The binder covers a patch on a SpoIIAA-like protein from Eubacteriales where the strands at the start of the chain lie beside a helix. The patch mixes nonpolar methionine, isoleucine and proline side chains with polar and charged groups. The binder is a 68-residue minibinder that meets it with three helices and nearby loops.

Target sequence: MMISHPKGTYTINYNAKERMVYVTPIGLWTNEDFEEYHNQFMEIIGPIICKEPWVIIYDIRKYQFYEPGNLSEEHLDWQAENNLKYRAIITDSDQAKKCLGGISSSKVPQQIFINEDEAIAWLKSKGF

Starting binder sequence: NAPIKYTPRQRARRRRFFAEILRQMTREERRAFVVEILEEGGDDDDLAQDITTAKEAVNEEEEEEEQQ

Structure prediction before any mutation:
């Protein structure tokens, strides 16, 4: 199933059988964009996927800025408390890798990849 | 494992967002999208009601515009 935000700020594609959610944020987000994303994820995807263990892939190659304060931590905490087991992040930007190294949830193992195939292979090696 | 319950405000926000997504679709695409949500949502009656209500509202808006 695929959800595309009408303003083009993100897409979400998920396969409930594989328990895998693929999120592609796009462009420069405001705090309002992130709050909207958090609420919409929690209210729509949450009821479908969070009853059982699941994994997420973030493709941030089209995302221009991501240094949210407490809102980022709130969403990551919500995910950890709601059965998220692994987080894969796709980026080829050294700057993004540096930013991600400073912001992480210690409760959910995460890893950075340069392409989708490697991210998916890693998650499959974890049993997904 | 307590059931997830959303406030009336959260449900109204969800319905509005569903409507925004569905307006970008044809009638056939809306029907398929709703079927997929209902199949994936399991026994969540509130989710089923919200997506169905949103689809009916968008279809009605489209019919009214065609009558103008």
């Amino acid at each position: 199933m695929m959800i595309s935000h009408p303003k083009g700020t993100y897409t979400i594609n998920y396969n409930a059988k594989e328990r895998m959610v693929y999120v592609t944020p796009i462009g420069l987000w405001t705090n309002e964009d992130f709050e909207e994303y958090h609420n919409q994820f929690m209210e729509i995807i949450g009821p479908i996927i969070c009853k059982e263990p699941w994994v997420i892939i973030y493709d941030i190659r089209k995302y221009q800025f991501y240094e949210p304060g407490n809102l980022s931590e709130e969403h990551l905490d919500w995910q950890a408390e709601n059965n998220l087991k692994y987080r894969a992040i796709i980026t080829d930007s050294d700057q993004a890798k540096k930013c991600l190294g400073g912001i992480s949830s210690s409760k959910v193992p995460q890893q950075i990849f340069i392409n989708e195939d490697e991210a998916i292979a890693w998650l499959k090696s974890k049993g997904f | 494992n307590a059931p997830i319950k959303y406030t009336p405000r959260q449900r109204a926000r969800r319905r509005r967002f569903f409507a925004e997504i569905l307006r970008q679709m044809t009638r056939e695409e809306r029907r398929a999208f709703v079927v997929e949500i209902l199949e994936e949502g399991g026994d969540d009656d509130d989710l089923a009601q919200d997506i169905t209500t949103a689809k009916e509202a968008v279809n009605e808006e489209e019919e009214e515009e065609e009558q103008q």

Every structure and binding outcome here is computed, and none is measured.

In the starting model, binder helix 1 reaches from N39, Q40, E43 and I44 on the target helix across to target I3, H5 and P6. Binder helix 2 lies against target M1, I3, Y14 and A16, while helix 3 meets target I48. Binder loops add contacts around target M42, P47 and K51. Each round changes the binder and compares the variant with the working design, meaning the best design so far.

Round 1. What does R13->S do to the binding of the binder?

Result: It is predicted to impair binding severely. On binder helix 1, R13 rests against target N39 and forms a salt bridge with target E43. With serine there, the binder has no reliable placement on the target. Serine is short and uncharged, so it probably cannot replace either interaction. R13 stays.

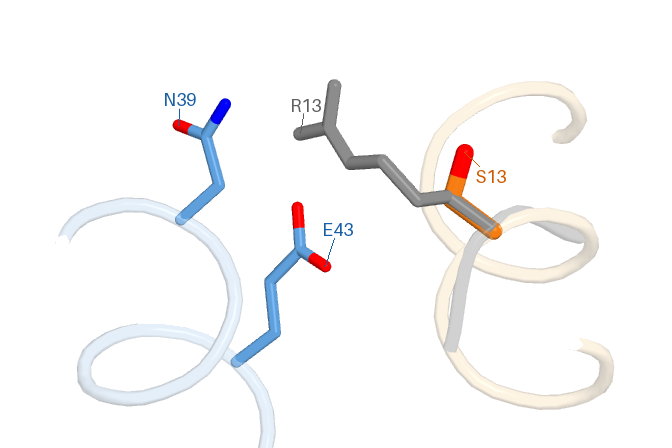
R13->S is overlaid on the earlier design's pose, with the old side chain in gray, the new one in orange, and target N39 and E43 in blue. Throughout, dashed lines are the polar contacts of just the one model drawn; the text goes by what most predictions agree on, which may be fewer bonds.

Round 2. Is binding to the target lower or higher after E40->L?

Result: Higher, in the prediction. The glutamate on binder helix 2 lies against target Y14 and A16. Leucine keeps Y14, leaves A16 and reaches target M1 and I48, while binder F33 loses touch with M1. A nonpolar side chain plausibly suits these greasy neighbours better than a carboxylate, which is costly to shield from water. L40 enters the working design.

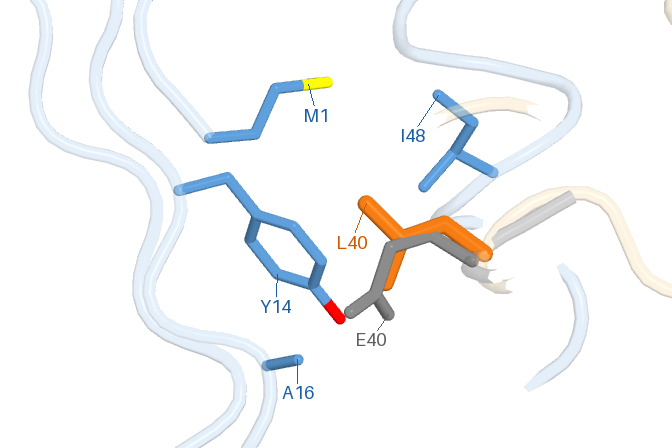
E40->L is shown with target M1, Y14, A16 and I48.

Round 3. Is the R13->N variant predicted to bind the target more strongly?

Result: No, it is predicted to bind far more weakly. The model finds no dependable bound arrangement. Asparagine can form hydrogen bonds, but it lacks the reach and positive charge that arginine brings to target N39 and E43, so polarity alone seems insufficient. The change is dropped.

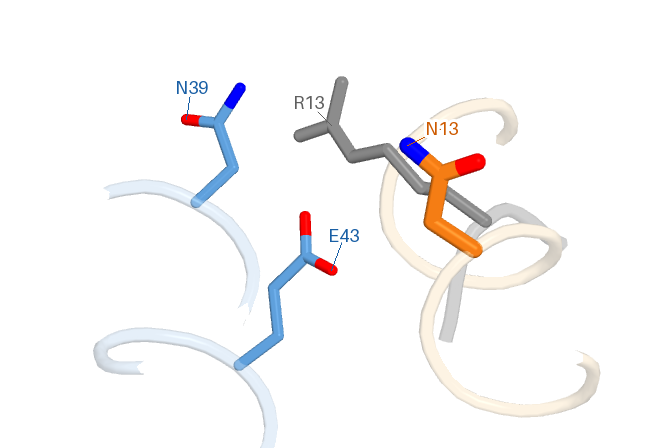
R13->N appears beside target N39 and E43.

Round 4. How does L47->F affect binding?

Result: It leaves predicted binding about the same. In the working design, L47 on binder helix 3 only grazes target P47 and I48. Phenylalanine sits firmly against both and also meets target I44. The added contact brings no clear gain, for reasons the contacts do not reveal, and L47 remains.

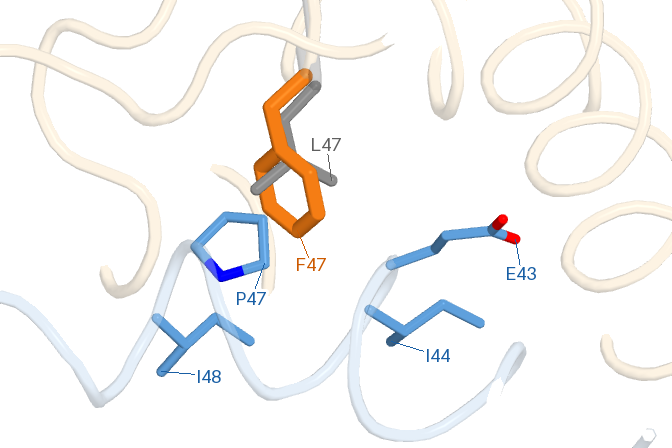
L47->F is shown with target E43, I44, P47 and I48.

Round 5. Is binding lower or higher after R13->F?

Result: Much lower, as computed. Phenylalanine offers bulk in this helix 1 position but cannot make arginine's salt bridge to target E43, and no convincing complex emerges. With small, polar and aromatic replacements all faring badly, the likely requirement is a positive charge on a long side chain. R13 is kept.

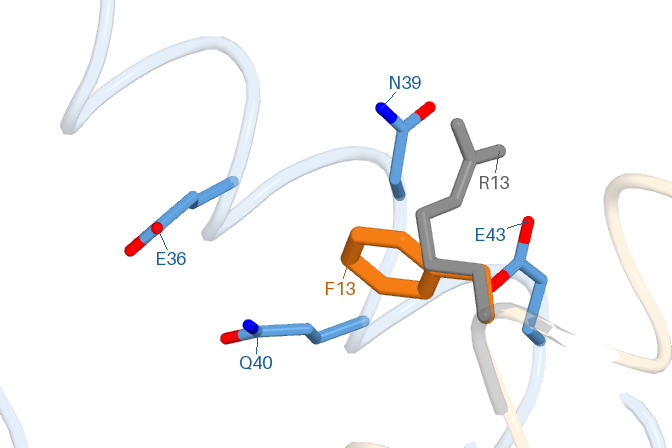
R13->F is overlaid on the earlier pose, near target E36, N39, Q40 and E43.

Round 6. Is the L40->Y variant expected to bind more strongly?

Result: No, its modelled binding is much weaker. Tyrosine keeps leucine's contact with target I48 but trades target M1 and Y14 for A16. The effects spread along the interface. Binder F33 gains target M1 and binder I37 gains target I48, while binder Q10 loses target E43 and binder F17 loses target I3 and H5. The large ring may shift the binder enough to loosen helix 1. L40 stays.

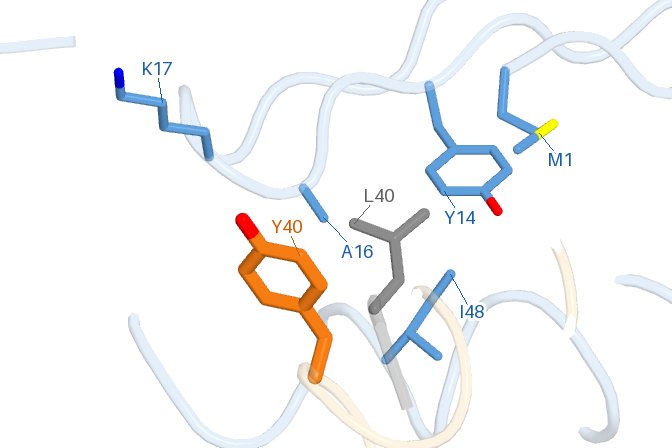
L40->Y is drawn among target M1, Y14, A16, K17 and I48.

Round 7. What does F17->L do to binding?

Result: It sharply impairs predicted binding. From binder helix 1, F17 spans both parts of the site, touching target I3 and H5 on the strand side and target Q40 and I44 on the helix. The leucine variant cannot be placed with confidence. Leucine is also nonpolar, which suggests that the size and flat shape of the ring matter. F17 is retained.

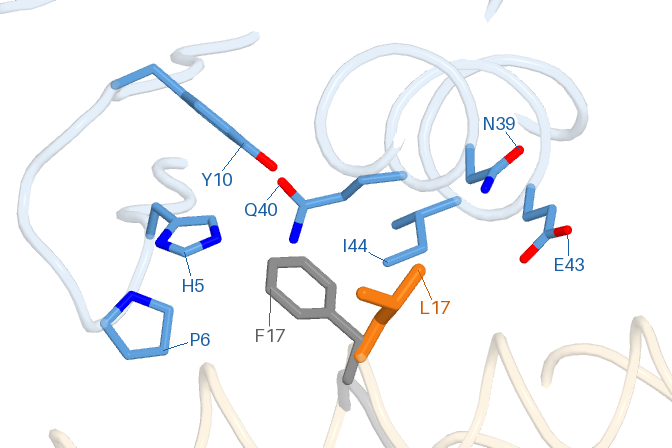
F17->L is shown with target H5, P6, Y10, N39, Q40, E43 and I44.

Round 8. Does binding end up lower or higher after E20->A?

Result: Higher, according to the model. Glutamate and alanine alike only brush target P6 from binder helix 1, so the contacts do not explain the gain. Alanine favors helices, and removing a charge at the rim of an interface can help, but both explanations are conjecture. A20 joins L40 in the working design.

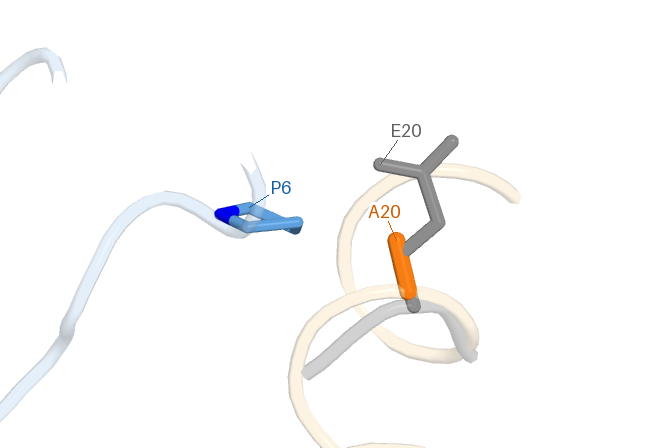
E20->A appears next to target P6.

Round 9. Is the F33->I variant predicted to bind more tightly?

Result: No, it is expected to bind far more weakly. F33 on binder helix 2 leans on target I3, and with isoleucine the model settles on no trustworthy complex. Isoleucine branches close to the backbone and has less reach, so it may leave a gap over the target strand. F33 stays.

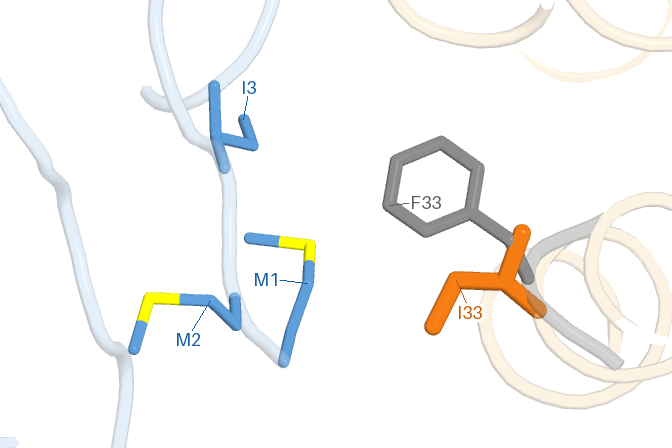
F33->I is overlaid on the earlier pose, beside target M1, M2 and I3.

Round 10. What effect does F33->V have on binding?

Result: It greatly impairs computed binding. Valine is smaller still than isoleucine, and the binder's position is again uncertain once the ring against target I3 is gone. Both replacements also suit helices only moderately, so lost reach and a less stable helix 2 could each contribute. The working design keeps F33.

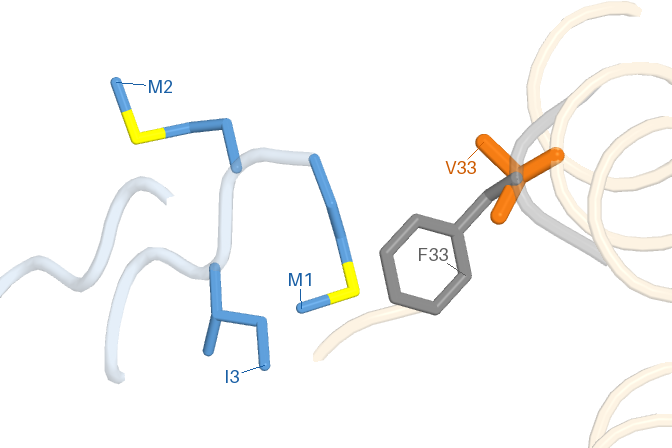
F33->V is superimposed on the earlier pose, with target M1, M2 and I3.

Round 11. Is binding lower or higher after E36->Y?

Result: Far lower, the model predicts. E36 on binder helix 2 lies against target M1 and hydrogen bonds to its backbone. The tyrosine variant yields no reliable binding mode. A carboxylate is a good hydrogen bond acceptor, and a rigid ring probably cannot bring its hydroxyl to the same spot. Binder E36 remains.

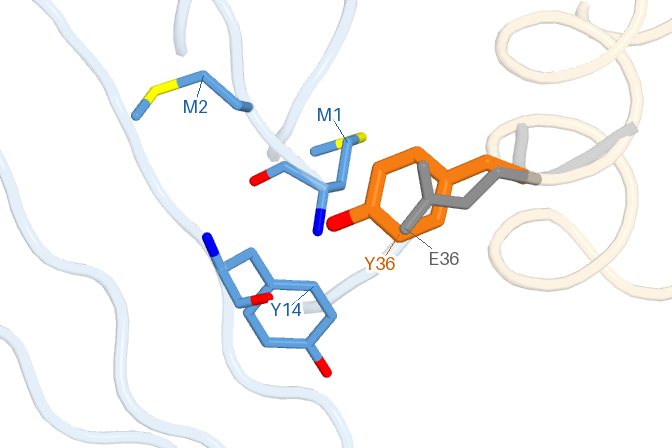
E36->Y is overlaid on the earlier pose, near target M1, M2 and Y14.

Round 12. Is the L40->H variant predicted to bind the target more strongly?

Result: No, predicted binding is much weaker. Leucine nestles among target M1, Y14 and I48, whereas histidine leaves the binder without a credible fit. Its flat, polar ring seems a poor match for this nonpolar cluster in both shape and chemistry. The change is set aside.

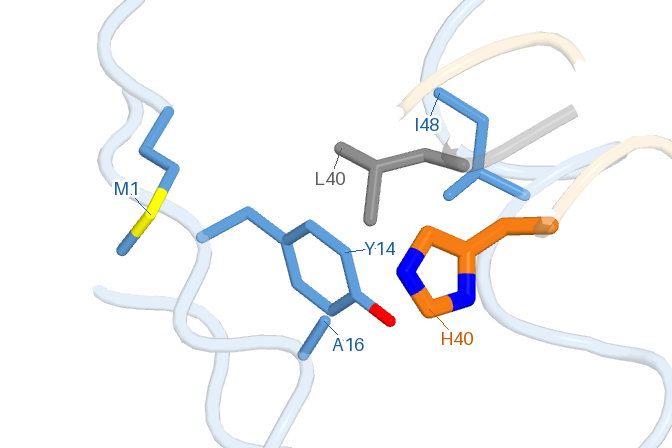
L40->H is drawn with target M1, Y14, A16 and I48.

Round 13. What does Q24->F do to binding?

Result: It is computed to impair binding heavily. In the working design, Q24 on binder helix 1 touches target P6 and hydrogen bonds to the backbone of target S4. Phenylalanine preserves the P6 contact, but its side chain cannot make that bond. The missing hydrogen bond is the likeliest cause of the drop, and Q24 stays.

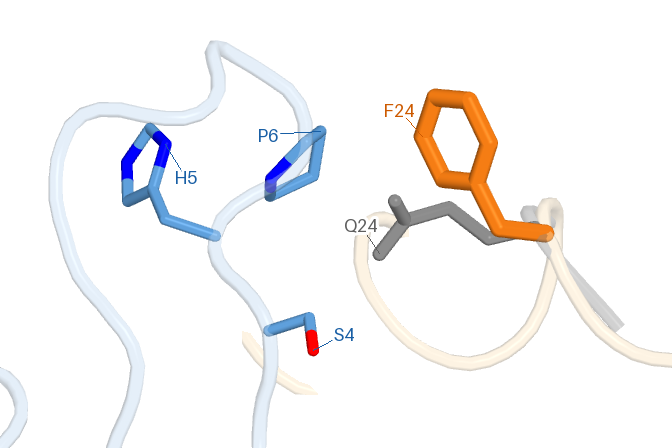
Q24->F is shown alongside target S4, H5 and P6.

Round 14. Is binding to the target lower or higher with D44->Y?

Result: Lower, as modelled. D44, in the loop between binder helices 2 and 3, hardly reaches target P47, while tyrosine rests against it. That closer contact does not account for the loss. Aspartate often stabilizes turns and the starts of helices, so the cost may lie within the binder itself. D44 is kept.

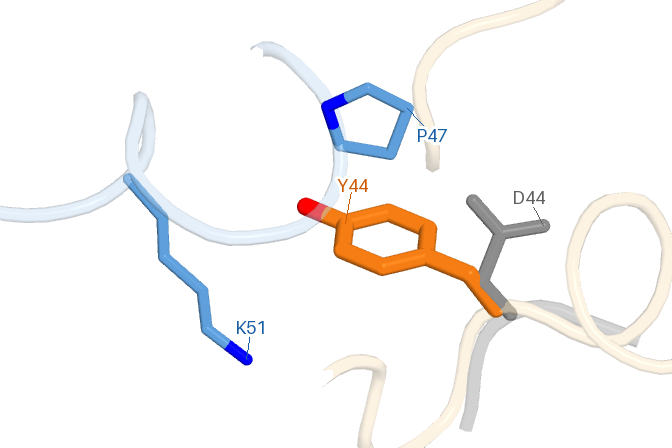
D44->Y appears with target P47 and K51.

Round 15. Is the L40->G variant expected to bind more tightly?

Result: No, it binds far more weakly in the prediction. Glycine removes the side chain that meets target M1, Y14 and I48, and no well-defined complex results. It probably leaves a hollow and makes helix 2 more flexible. Taken with glutamate, tyrosine and histidine, this points to a preference for a medium-sized aliphatic residue. L40 remains.

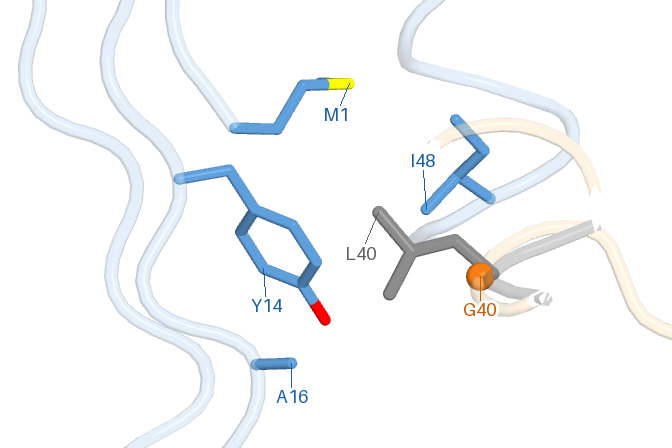
L40->G is superimposed on the earlier pose, among target M1, Y14, A16 and I48.

Round 16. How does Y6->E affect binding?

Result: It severely impairs modelled binding. Y6, in the loop before binder helix 1, lies across target M42, E43 and P47 and hydrogen bonds to the M42 backbone. With glutamate, the model cannot position the binder reliably. The change removes the ring and puts a negative charge near target E43, and either could be responsible. It is not carried forward.

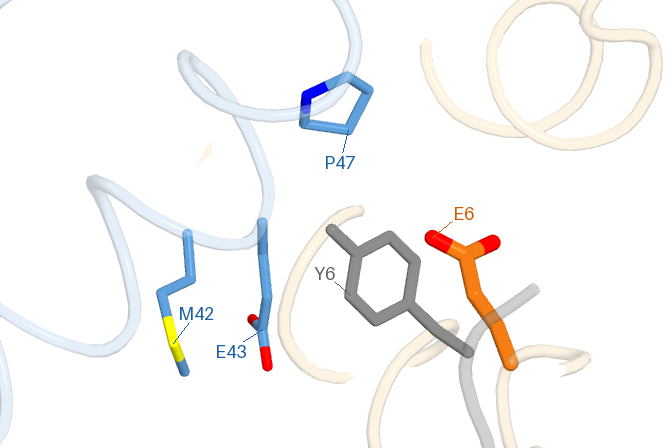
Y6->E is shown with target M42, E43 and P47.

Round 17. Is binding lower or higher after Y6->F?

Result: Higher, as predicted. Phenylalanine still covers target M42, E43 and P47, although the hydrogen bond to the M42 backbone disappears. The ring therefore seems to be the useful part, and the hydroxyl may not repay the cost of leaving water. F6 joins A20 and L40 in the working design.

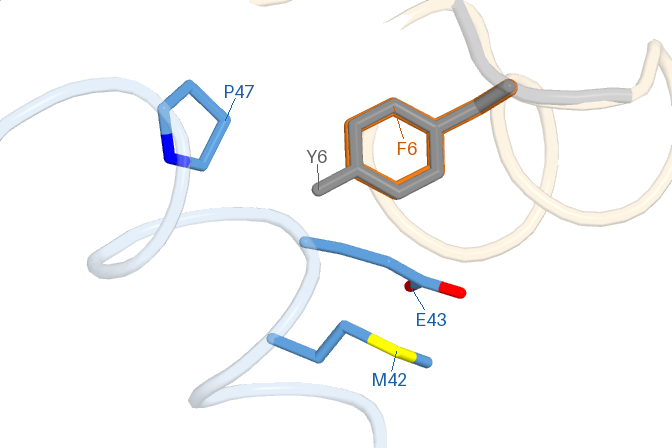
Y6->F is drawn beside target M42, E43 and P47.

Round 18. Is the I37->L variant predicted to bind more strongly?

Result: No, its predicted binding is comparable. I37 on binder helix 2 contacts target M1, and leucine holds that contact while adding target I48. The two side chains share size and nonpolar character, which may be why they serve about equally well. I37 stays.

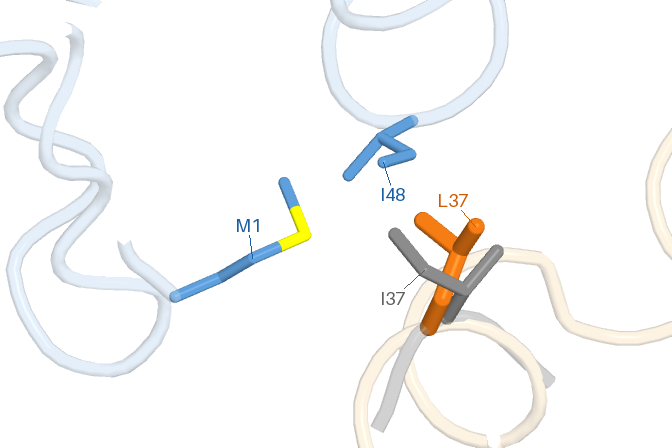
I37->L appears with target M1 and I48.

Round 19. What does I4->R do to the binding of the binder?

Result: It is predicted to impair binding. I4, in the binder's opening loop, skims target G46 and P47, while arginine makes similarly faint contact with target M42 and W78. Such light contacts offer no clear explanation for the loss. I4 is retained.

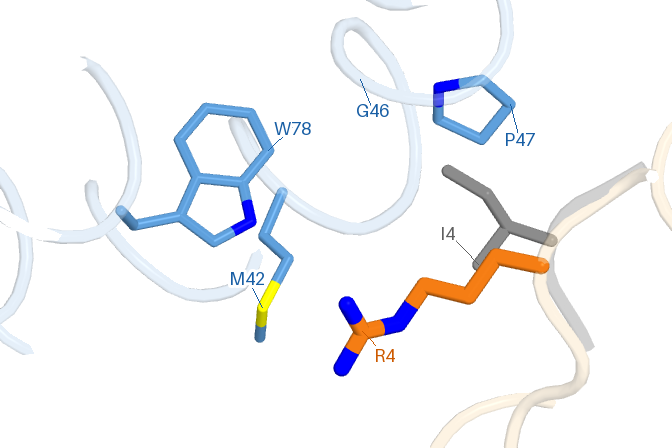
I4->R is shown with target M42, G46, P47 and W78.

The best design overall carries Y6->F + E20->A + E40->L. Its interface is modelled with confidence, and it is predicted to bind far better than the starting design.

Final binder sequence: NAPIKFTPRQRARRRRFFAAILRQMTREERRAFVVEILELGGDDDDLAQDITTAKEAVNEEEEEEEQQ

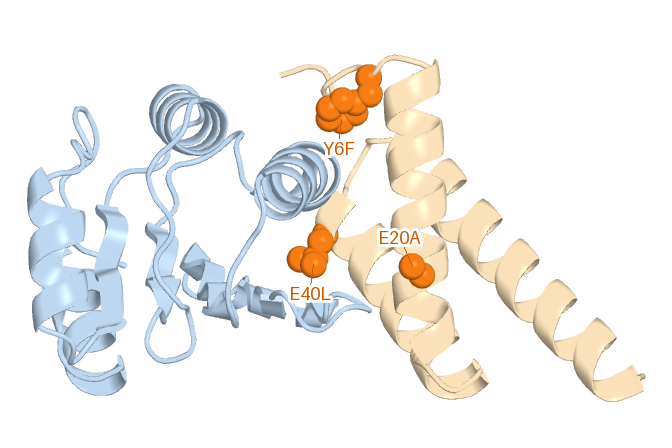
The whole final complex has the target in pale blue and the binder in pale orange, with side chains that differ from the start as orange spheres.

Against this target, the predictions favor closely fitted nonpolar side chains supported by a few specific polar contacts. Phenylalanine is the preferred residue among those tried at binder position 6, over target M42, E43 and P47; at position 17, between target I3 and I44; and at position 33, against target I3. Binder position 40 does best with leucine among target M1, Y14 and I48. The polar contacts to preserve are binder R13 with target E43, binder Q24 with the backbone of target S4, and binder E36 with the backbone of target M1. Elsewhere on the binder, alanine is favored over glutamate at 20, position 37 accepts isoleucine or leucine, and position 47 accepts leucine or phenylalanine.

The predictions argue against removing the binder's positive charge at 13, replacing the rings at 17 or 33 with smaller aliphatic groups, or placing glutamate at 6 or arginine at 4. They also disfavor glutamate, tyrosine, histidine and glycine at 40, and the aromatic replacements tried at 24, 36 and 44. Extra contact alone does not reliably improve predicted binding, so each side chain is best matched to the size, shape and polarity of the spot it covers.